# Substitutions in a nanobody designed against a Chryseobacterium KWG protein

The target is a protein annotated as KWG Leptospira, from an unclassified Chryseobacterium, and the sequence may cover just one domain. The site consists mostly of loops, where aromatic and aliphatic side chains lie among basic ones.

Target: MPSFGMVEKEKEIIPIKYDGIGRFFGEGLVPAKVNEKWGFIDKKGKEVLPFKYDFAYKFSSGLACVEIDKKRGFIDKTGKVVIPIIYDETGAIFDNDEMEVEKDGRKFYIDKTGKEIE

Starting nanobody (VHH): QVQLVESGGGLVQAGGSLRLSCAASGSVSNIIPAGWYRQAPGKQREVVATSLTLTITEYADSVKGRFTISRDNDKNTVDLQMNNLKPEDTADYYCRAIIVFPDDEVDDYWGQGTQVTVSS

This is the structural model for those sequences.
């Protein structure tokens, strides 16, 4: 960092409300963090989904993994909860329309509708 | 190689106005505002305005009602309109913005700064 002569330790003195952005757009949206909550914006910076999640991953195959109170679930691009936010662990991207999840110490697979599979 | 570049700084009398602009110096799909900051000589950098979507904007108390952050869609710039300038607004001004690249990669950047001097 050139440029300012500013040391990184001193950035902690100036509060910044914008906290971060995902690394890639997925299906026209990217997760963005404002005031400690994640939401989704489009490529023009317009808020599409509100900033209310503790964590959010980019959209893939019509779904995005979101986190509330350390539980994970999946929403569609309208913000509708498709897979309930009840899992202790999930992946972010479905593989062959399946995903291993963990709930209450038990691991199993679900499909894109949240239905348990063998 | 991609930089955010501020323009529009300069010398202005107290009570005057300036419009700062911030643009990407390269091949980009878009630039999304994240904020404006300033650093006066011998002082630490401070927030002037924070904004991600322009609908979520907060201004420092010292500039409320006088400064407005905006986006120029035609020029693909992030602007700061500064009205009723005061000598205490003298500082180097830096934009912070998110650059959207043609391959849908995204990251945030700081500009190189532009100097504003407000004379009494």
């Amino acid at each position: 960092m050139p440029s300012f002569g500013m040391v990184e330790k001193e950035k902690e003195i100036i509060p910044i409300k914008y906290d971060g952005i995902g690394r890639f757009f997925g299906e026209g949206l990217v997760p963005a963090k404002v005031n400690e909550k994640w939401g989704f914006i489009d490529k023009k910076g317009k808020e599409v989904l509100p900033f209310k999640y503790d964590f959010a991953y980019k959209f893939s195959s019509g779904l995005a993994c979101v986190e509330i109170d350390k539980k994970r679930g999946f929403i569609d691009k309208t913000g509708k909860v498709v897979i309930p936010i009840i899992y202790d662990e999930t992946g972010a991207i479905f593989d062959n329309d399946e995903m291993e999840v963990e709930k209450d110490g038990r691991k199993f697979y679900i499909d894109k509708t949240g239905k348990e599979i063998e | 190689q991609v930089q955010l570049v501020e323009s529009g700084g300069g010398l202005v009398q107290a009570g005057g106005s300036l419009r700062l602009s911030c643009a990407a110096s390269g091949s980009v799909s878009n630039i999304i505002p994240a904020g404006w900051y300033r650093q006066a000589p011998g002082k630490q950098r401070e927030v002037v305005a924070t904004s991600l979507t322009l609908t979520i904007t907060e201004y420092a108390d010292s500039v409320k009602g006088r400064f407005t952050i905006s986006r120029d869609n035609d020029k693909n710039t992030v602007d700061l309109q500064m009205n009723n300038l005061k000598p205490e607004d003298t500082a180097d001004y830096y934009c912070r913005a998110i650059i959207v690249f043609p391959d849908d990669e995204v990251d945030d950047y700081w500009g190189q700064g532009t100097q504003v001097t407000v004379s009494s």

All structures, contacts and outcomes here are computed predictions, not measurements. Numbering is sequential along each chain, and residues belong to the binder unless marked as the target's. Each variant is built on and compared with the working design, the best so far.

## Val100Glu and Asp103Gly

Val100Glu with Asp103Gly is predicted to impair binding severely. In CDR3, Val100 rests against target Phe25, while Asp103 only grazes target Phe24. The variant cannot be placed reliably, so the contacts offer no explanation.

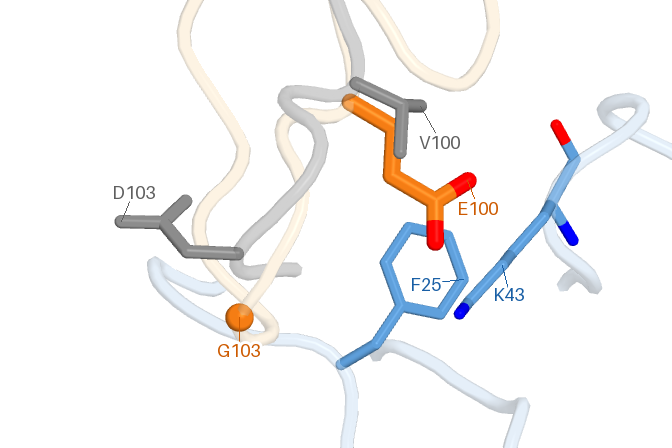
Val100Glu and Asp103Gly overlaid on the earlier pose near target Phe25 and Lys43, with old side chains gray, new ones orange and target residues blue. Each close-up shows one of several predicted models, with close polar atoms joined by dashes; only those that persist from model to model count as bonds in the text.

## Leu52Gln

Bearing Leu52Gln, the binder is expected to bind less strongly. Leu52 in CDR2 lies against target Tyr18, Val34 and Phe51. Glutamine instead hydrogen-bonds to the backbone of target Ile14 in a shifted pose, probably a poor exchange for that hydrophobic packing.

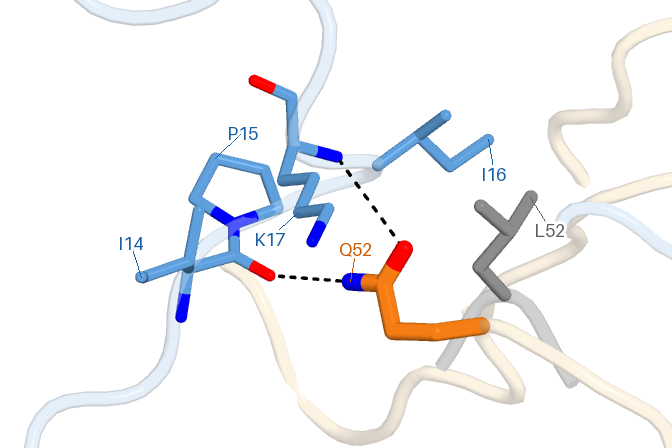
Leu52Gln near target Ile14 to Lys17, with the old binder overlaid on the new pose.

## Pro33Tyr, Val100Glu and Asp103Gly

Together, these changes produce looser predicted binding. Pro33 in CDR1 has no stable contact, whereas tyrosine meets target Lys17 and Tyr18. Glu100 still touches target Phe25 and adds a salt bridge to target Lys43, while Gly103 stays peripheral. As the binder shifts, Ile32 and Thr53 leave target Gly45, but the contacts do not clearly explain the decline.

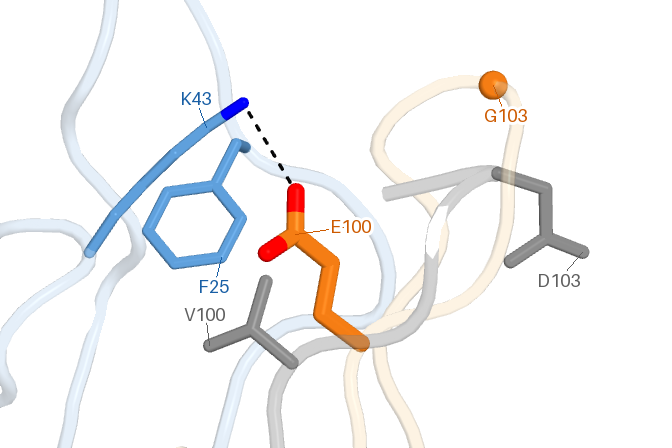
Val100Glu and Asp103Gly with target Phe25 and Lys43.

## Arg96Asn, Ile98Leu and Val106Ile

This CDR3 combination is classed as strongly reducing predicted affinity. Arg96 and Ile98 originally contact target Tyr18, Ile98 and Val106 meet target Ile21, and Val106 pairs its backbone with that of target Arg23. No dependable pose emerges, so the loss cannot be traced to one change.

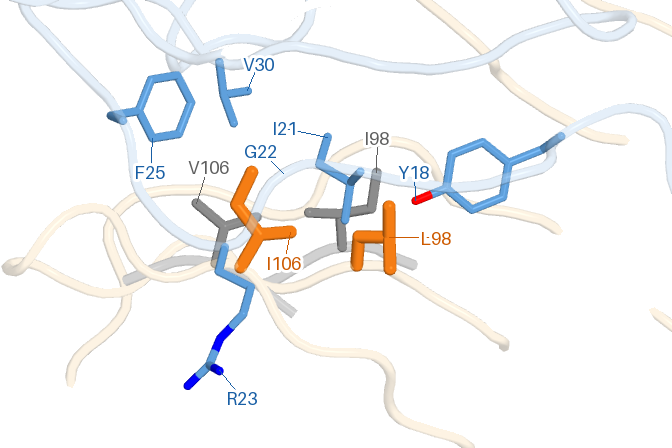
Ile98Leu and Val106Ile overlaid on the earlier pose near target Tyr18, Ile21, Arg23 and Phe25.

## Asp104Leu

When Asp104Leu is modelled, the complex is greatly destabilized and its geometry becomes uncertain. Asp104 in CDR3 lies against target Phe25, shares a backbone hydrogen bond with it, and forms a salt bridge with target Lys43. Leucine could preserve the backbone bond, so the lost charge is a likely cause.

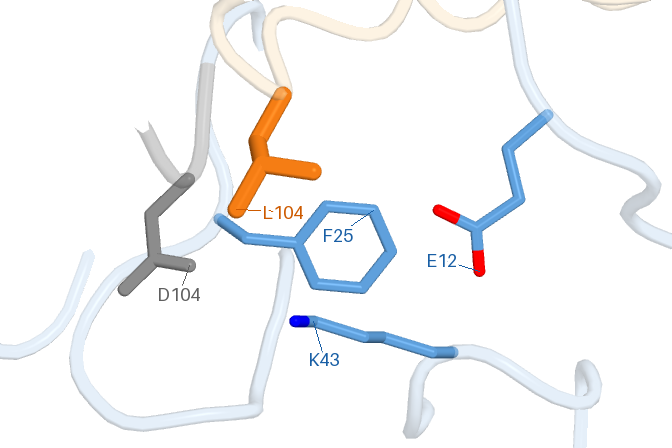
Asp104Leu with target Glu12, Phe25 and Lys43.

## Pro33Tyr, Val100Glu and Phe101Leu

Relative to the working design, these changes strengthen the predicted association, and all are carried forward. Tyr33 lies against target Lys17 and Tyr18, and Glu100 pairs with target Lys43. In the shifted pose, Tyr33, Arg96 and framework Tyr37 all hydrogen-bond to the backbone of target Lys17.

Position 101 makes no lasting contact before or after. Yet the weaker Tyr33 variant differs only in having Asp103Gly instead of Phe101Leu, which suggests an indirect effect through CDR3 shape.

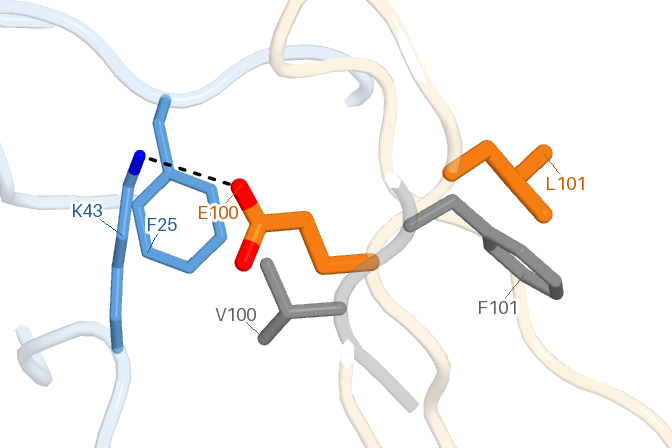
Val100Glu and Phe101Leu with target Phe25 and Lys43.

## Leu54Glu and Asp103Gly

Leu54Glu with Asp103Gly is predicted to improve binding, and both are kept. Position 54 in CDR2 has no persistent contact and position 103 only skims target Phe24, so contacts do not explain the gain. Asp103Gly, previously part of weaker variants, is evidently acceptable in this setting.

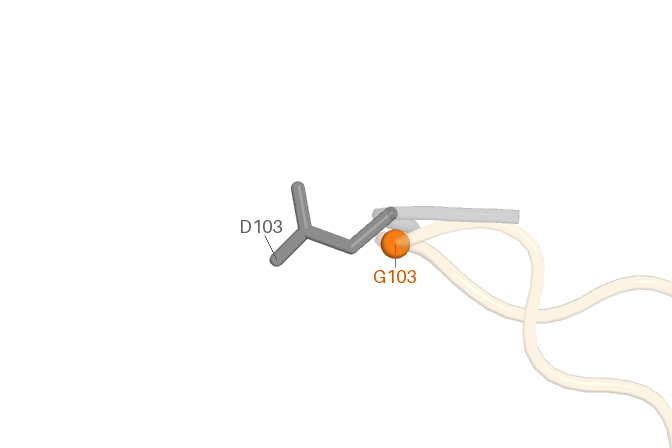
Asp103Gly, with no target residue near enough to draw.

## Ile32Leu

With Ile32Leu, the binder is expected to bind far less strongly. Leucine keeps this CDR1 position's contact with target Phe25 and also reaches target Lys43, while Val106 loses target Phe24. The different branching may disturb neighbouring packing, although these differences seem small for such a loss.

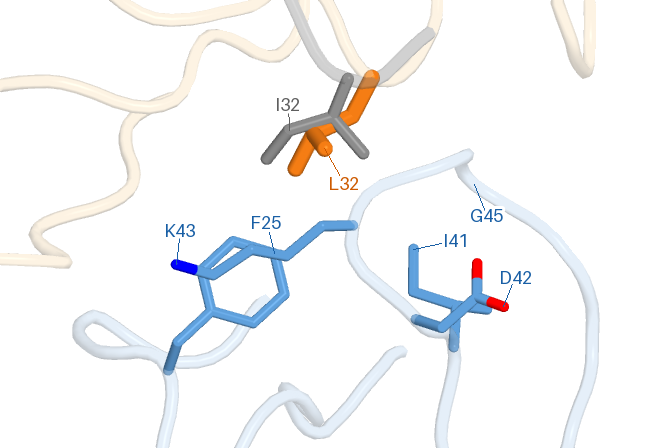
Ile32Leu with target Phe25, Ile41, Lys43 and Gly45.

## Arg96Val, Glu100Ser and Asp104Lys

This set produces much looser predicted binding, with no reliable placement. Valine cannot reproduce the hydrogen bonds from Arg96 to the backbone of target Lys17 and Tyr18. Both acidic partners of target Lys43 also disappear, and Lys104 may repel it. Any of these could contribute.

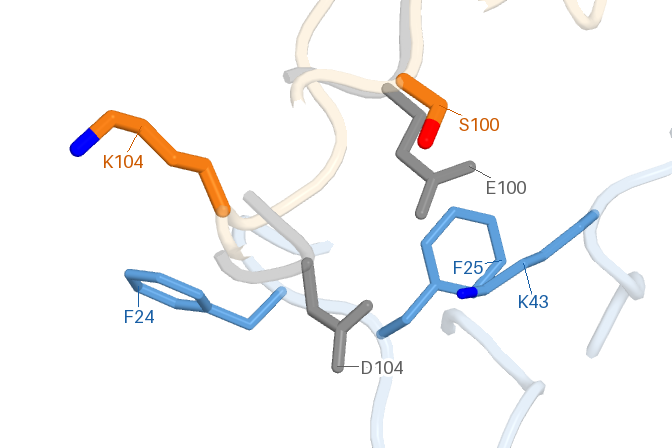
Glu100Ser and Asp104Lys overlaid on the earlier pose near target Phe24, Phe25 and Lys43.

## Thr53Glu and Glu100Trp

Computed affinity falls sharply for this pair. In CDR2, Glu53 keeps threonine's contact with target Gly45 and adds a hydrogen bond to the backbone of target Lys46. Trp100 still touches target Phe25 and Lys43 but cannot form the salt bridge, and Tyr33 loses its hydrogen bond to target Lys17. These losses plausibly outweigh the new bond.

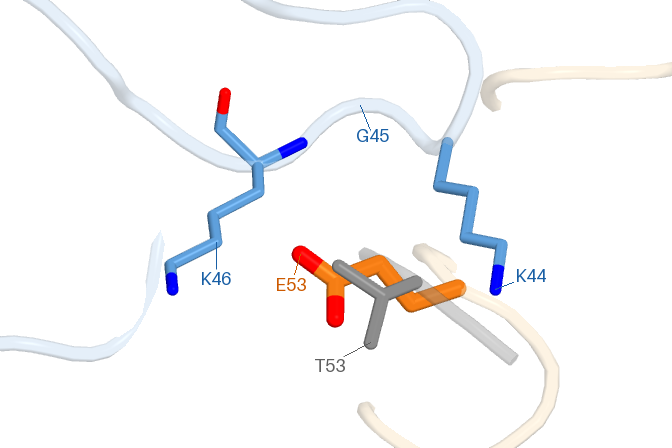
Thr53Glu with target Lys44, Gly45 and Lys46.

## Ile32Val, Arg96Lys and Ile98Met

When these changes are modelled, the complex is heavily destabilized and has no well-defined arrangement. Each is conservative, but valine shortens the side chain facing target Phe25, lysine lacks arginine's forked hydrogen-bonding group, and methionine reshapes the surface against target Tyr18 and Ile21. Their separate effects are unknown.

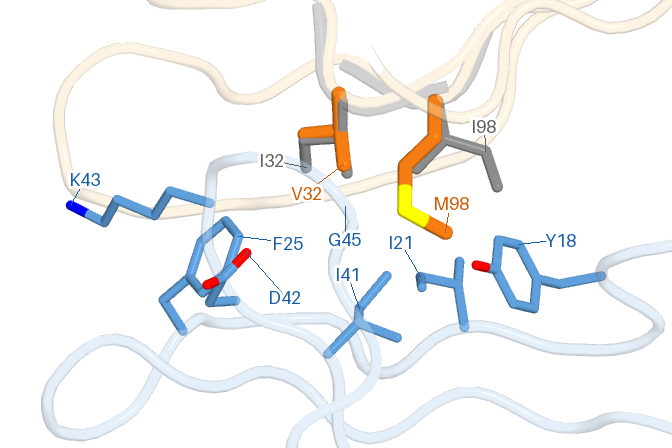
Ile32Val and Ile98Met overlaid on the earlier pose near target Tyr18, Ile21 and Phe25.

## Leu52Phe and Glu100Asp

Relative to the working design, this pair greatly weakens the predicted association. Phenylalanine may be too bulky where Leu52 now meets target Lys17, and aspartate may be too short to reach target Lys43. Without a trustworthy pose, both ideas remain tentative.

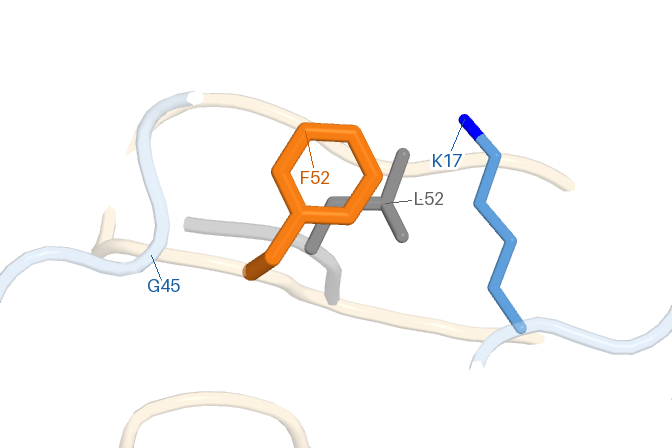
Leu52Phe overlaid on the earlier pose near target Lys17 and Gly45.

## Tyr59Phe

Tyr59Phe is predicted to make essentially no difference to binding and is not retained. Either ring at this CDR2 position only brushes target Ile14, so the hydroxyl appears dispensable.

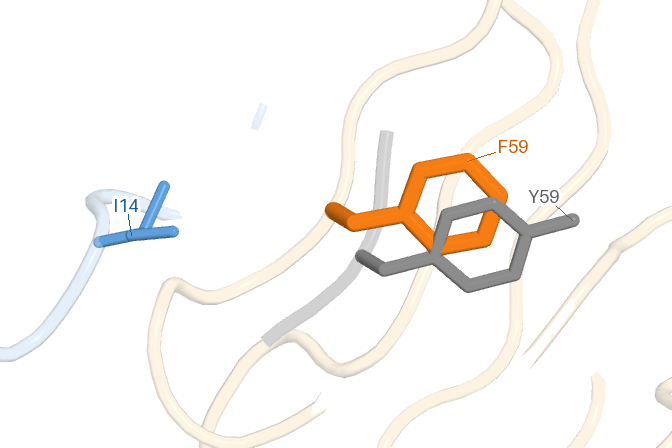
Tyr59Phe with target Ile14.

## Thr53Ser and Arg96Tyr

Bearing Thr53Ser and Arg96Tyr, the binder is expected to bind much less strongly. Ser53 preserves the contact with target Gly45. Tyr96 settles against target Ile16 in an altered pose, giving up the hydrogen bonds to target Lys17 and Tyr18. That loss is the likelier cause, though Arg96Tyr is not tested alone.

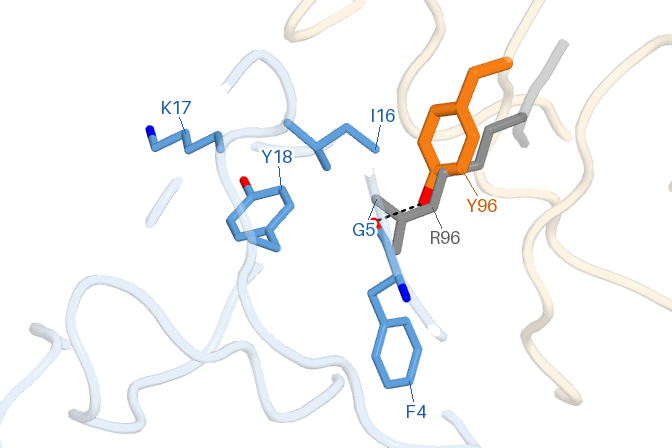
Arg96Tyr with target Phe4, Ile16, Lys17 and Tyr18.

## Ser29Val

Ser29Val produces tighter predicted binding and joins the working design. Neither residue contacts the target consistently, leaving the gain unexplained at the interface. The branched valine might help hold CDR1 in a suitable shape.

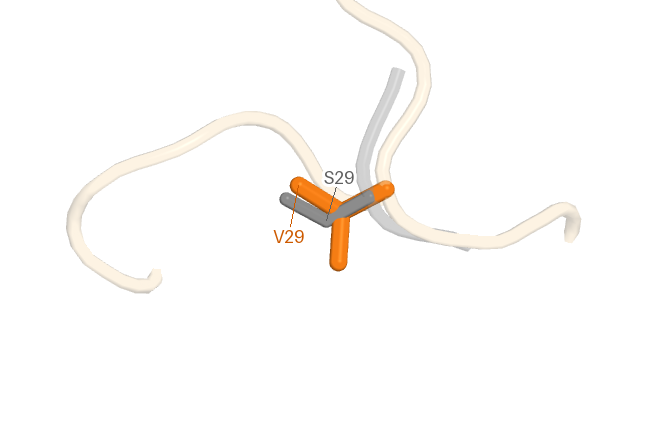
Ser29Val, with no target residue near enough to draw.

## Arg96Tyr, Val106Tyr and Asp107Gln

This combination is classed as severely lowering predicted affinity, and it yields no credible pose. Besides removing the arginine that bonds to the target backbone, it puts a large ring where Val106 fits against target Phe24, Phe25 and Val30. It also neutralizes Asp107, a salt-bridge partner of target Arg23. Crowding and lost polar contacts may both matter.

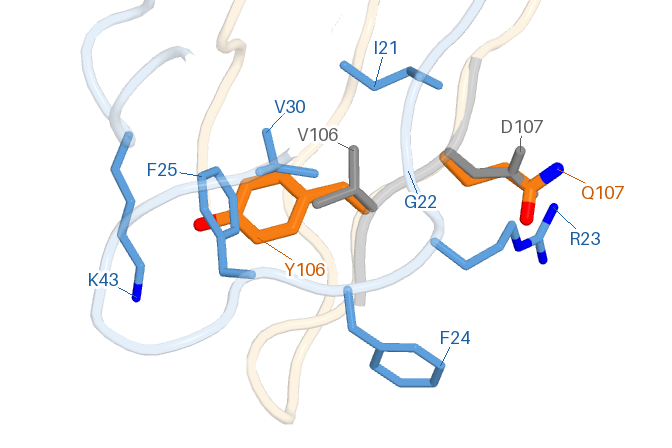
Val106Tyr and Asp107Gln overlaid on the earlier pose near target Arg23, Phe24, Phe25 and Val30.

## Tyr33Val

When Tyr33Val is modelled, the complex is destabilized. Valine touches target Ile16 and Tyr18 but lacks tyrosine's hydrogen bond to target Lys17. The binder moves: Tyr37 gains bonds to the backbone of target Ile14 and Pro15, while Arg96 loses its backbone partners and Ile98 leaves target Tyr18. Tyr33 thus seems to help position its neighbours.

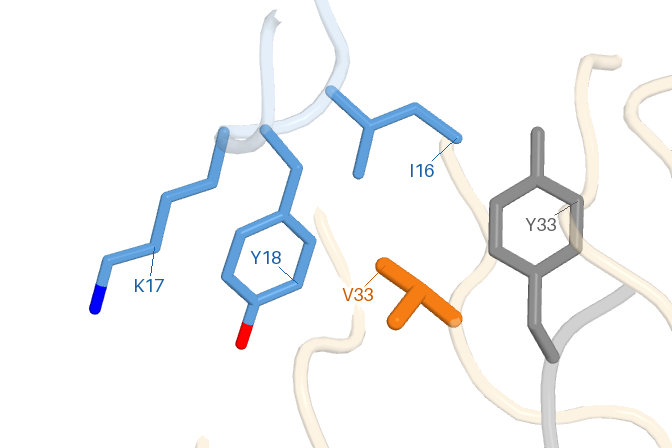
Tyr33Val with target Ile16, Lys17 and Tyr18.

## Ile32His, Thr53Asn and Glu105Val

Compared with the working design, these changes drastically weaken the predicted association. Polar histidine replaces the isoleucine against target Phe25, asparagine replaces the threonine beside target Gly45, and valine cannot keep Glu105's salt bridge to target Arg23. The pose is too uncertain to apportion the loss.

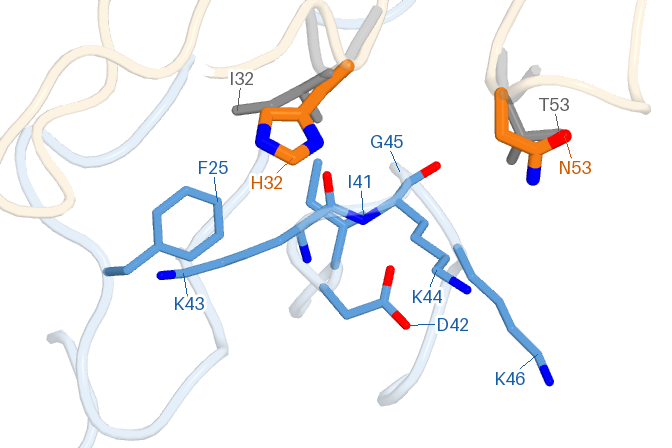
Ile32His and Thr53Asn overlaid on the earlier pose near target Phe25, Lys43 and Gly45.

## The final design and what the target favors

The best design carries Ser29Val, Pro33Tyr, Leu54Glu, Val100Glu, Phe101Leu and Asp103Gly. Its interface is modelled with confidence, and it is predicted to bind far better than the starting nanobody.

Final design: QVQLVESGGGLVQAGGSLRLSCAASGSVVNIIYAGWYRQAPGKQREVVATSLTETITEYADSVKGRFTISRDNDKNTVDLQMNNLKPEDTADYYCRAIIELPGDEVDDYWGQGTQVTVSS

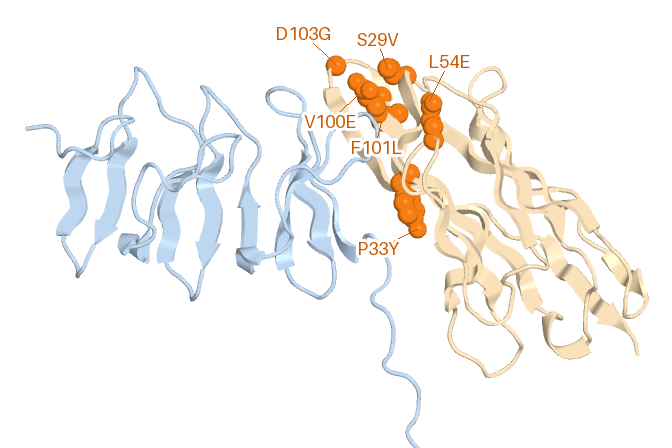
The final complex, with the target pale blue, the binder pale orange and side chains that differ from the start as orange spheres.

The predictions favor hydrogen-bond donors, here Tyr33, Tyr37 and Arg96, facing the target backbone at Lys17 and Tyr18. They also favor acidic side chains beside the target's basic ones: Glu100 and Asp104 at target Lys43, Glu105 and Asp107 at target Arg23, and framework Asp61 at target Lys11. Among these polar contacts, the β-branched Ile32, Ile98 and Val106 cover a hydrophobic surface that includes target Tyr18, Ile21, Phe24 and Phe25, while the CDR3 backbone pairs with target Arg23 and Phe25.

Single changes give the firmest support for Ile32, Tyr33, Asp104 and the non-contacting Val29, and for Leu52 in the starting pose. The other preferences rest on combined changes or on contacts alone. The predictions argue against removing the acids around target Lys43, giving up the bonds to the target backbone, or assuming that similar hydrophobic side chains are interchangeable.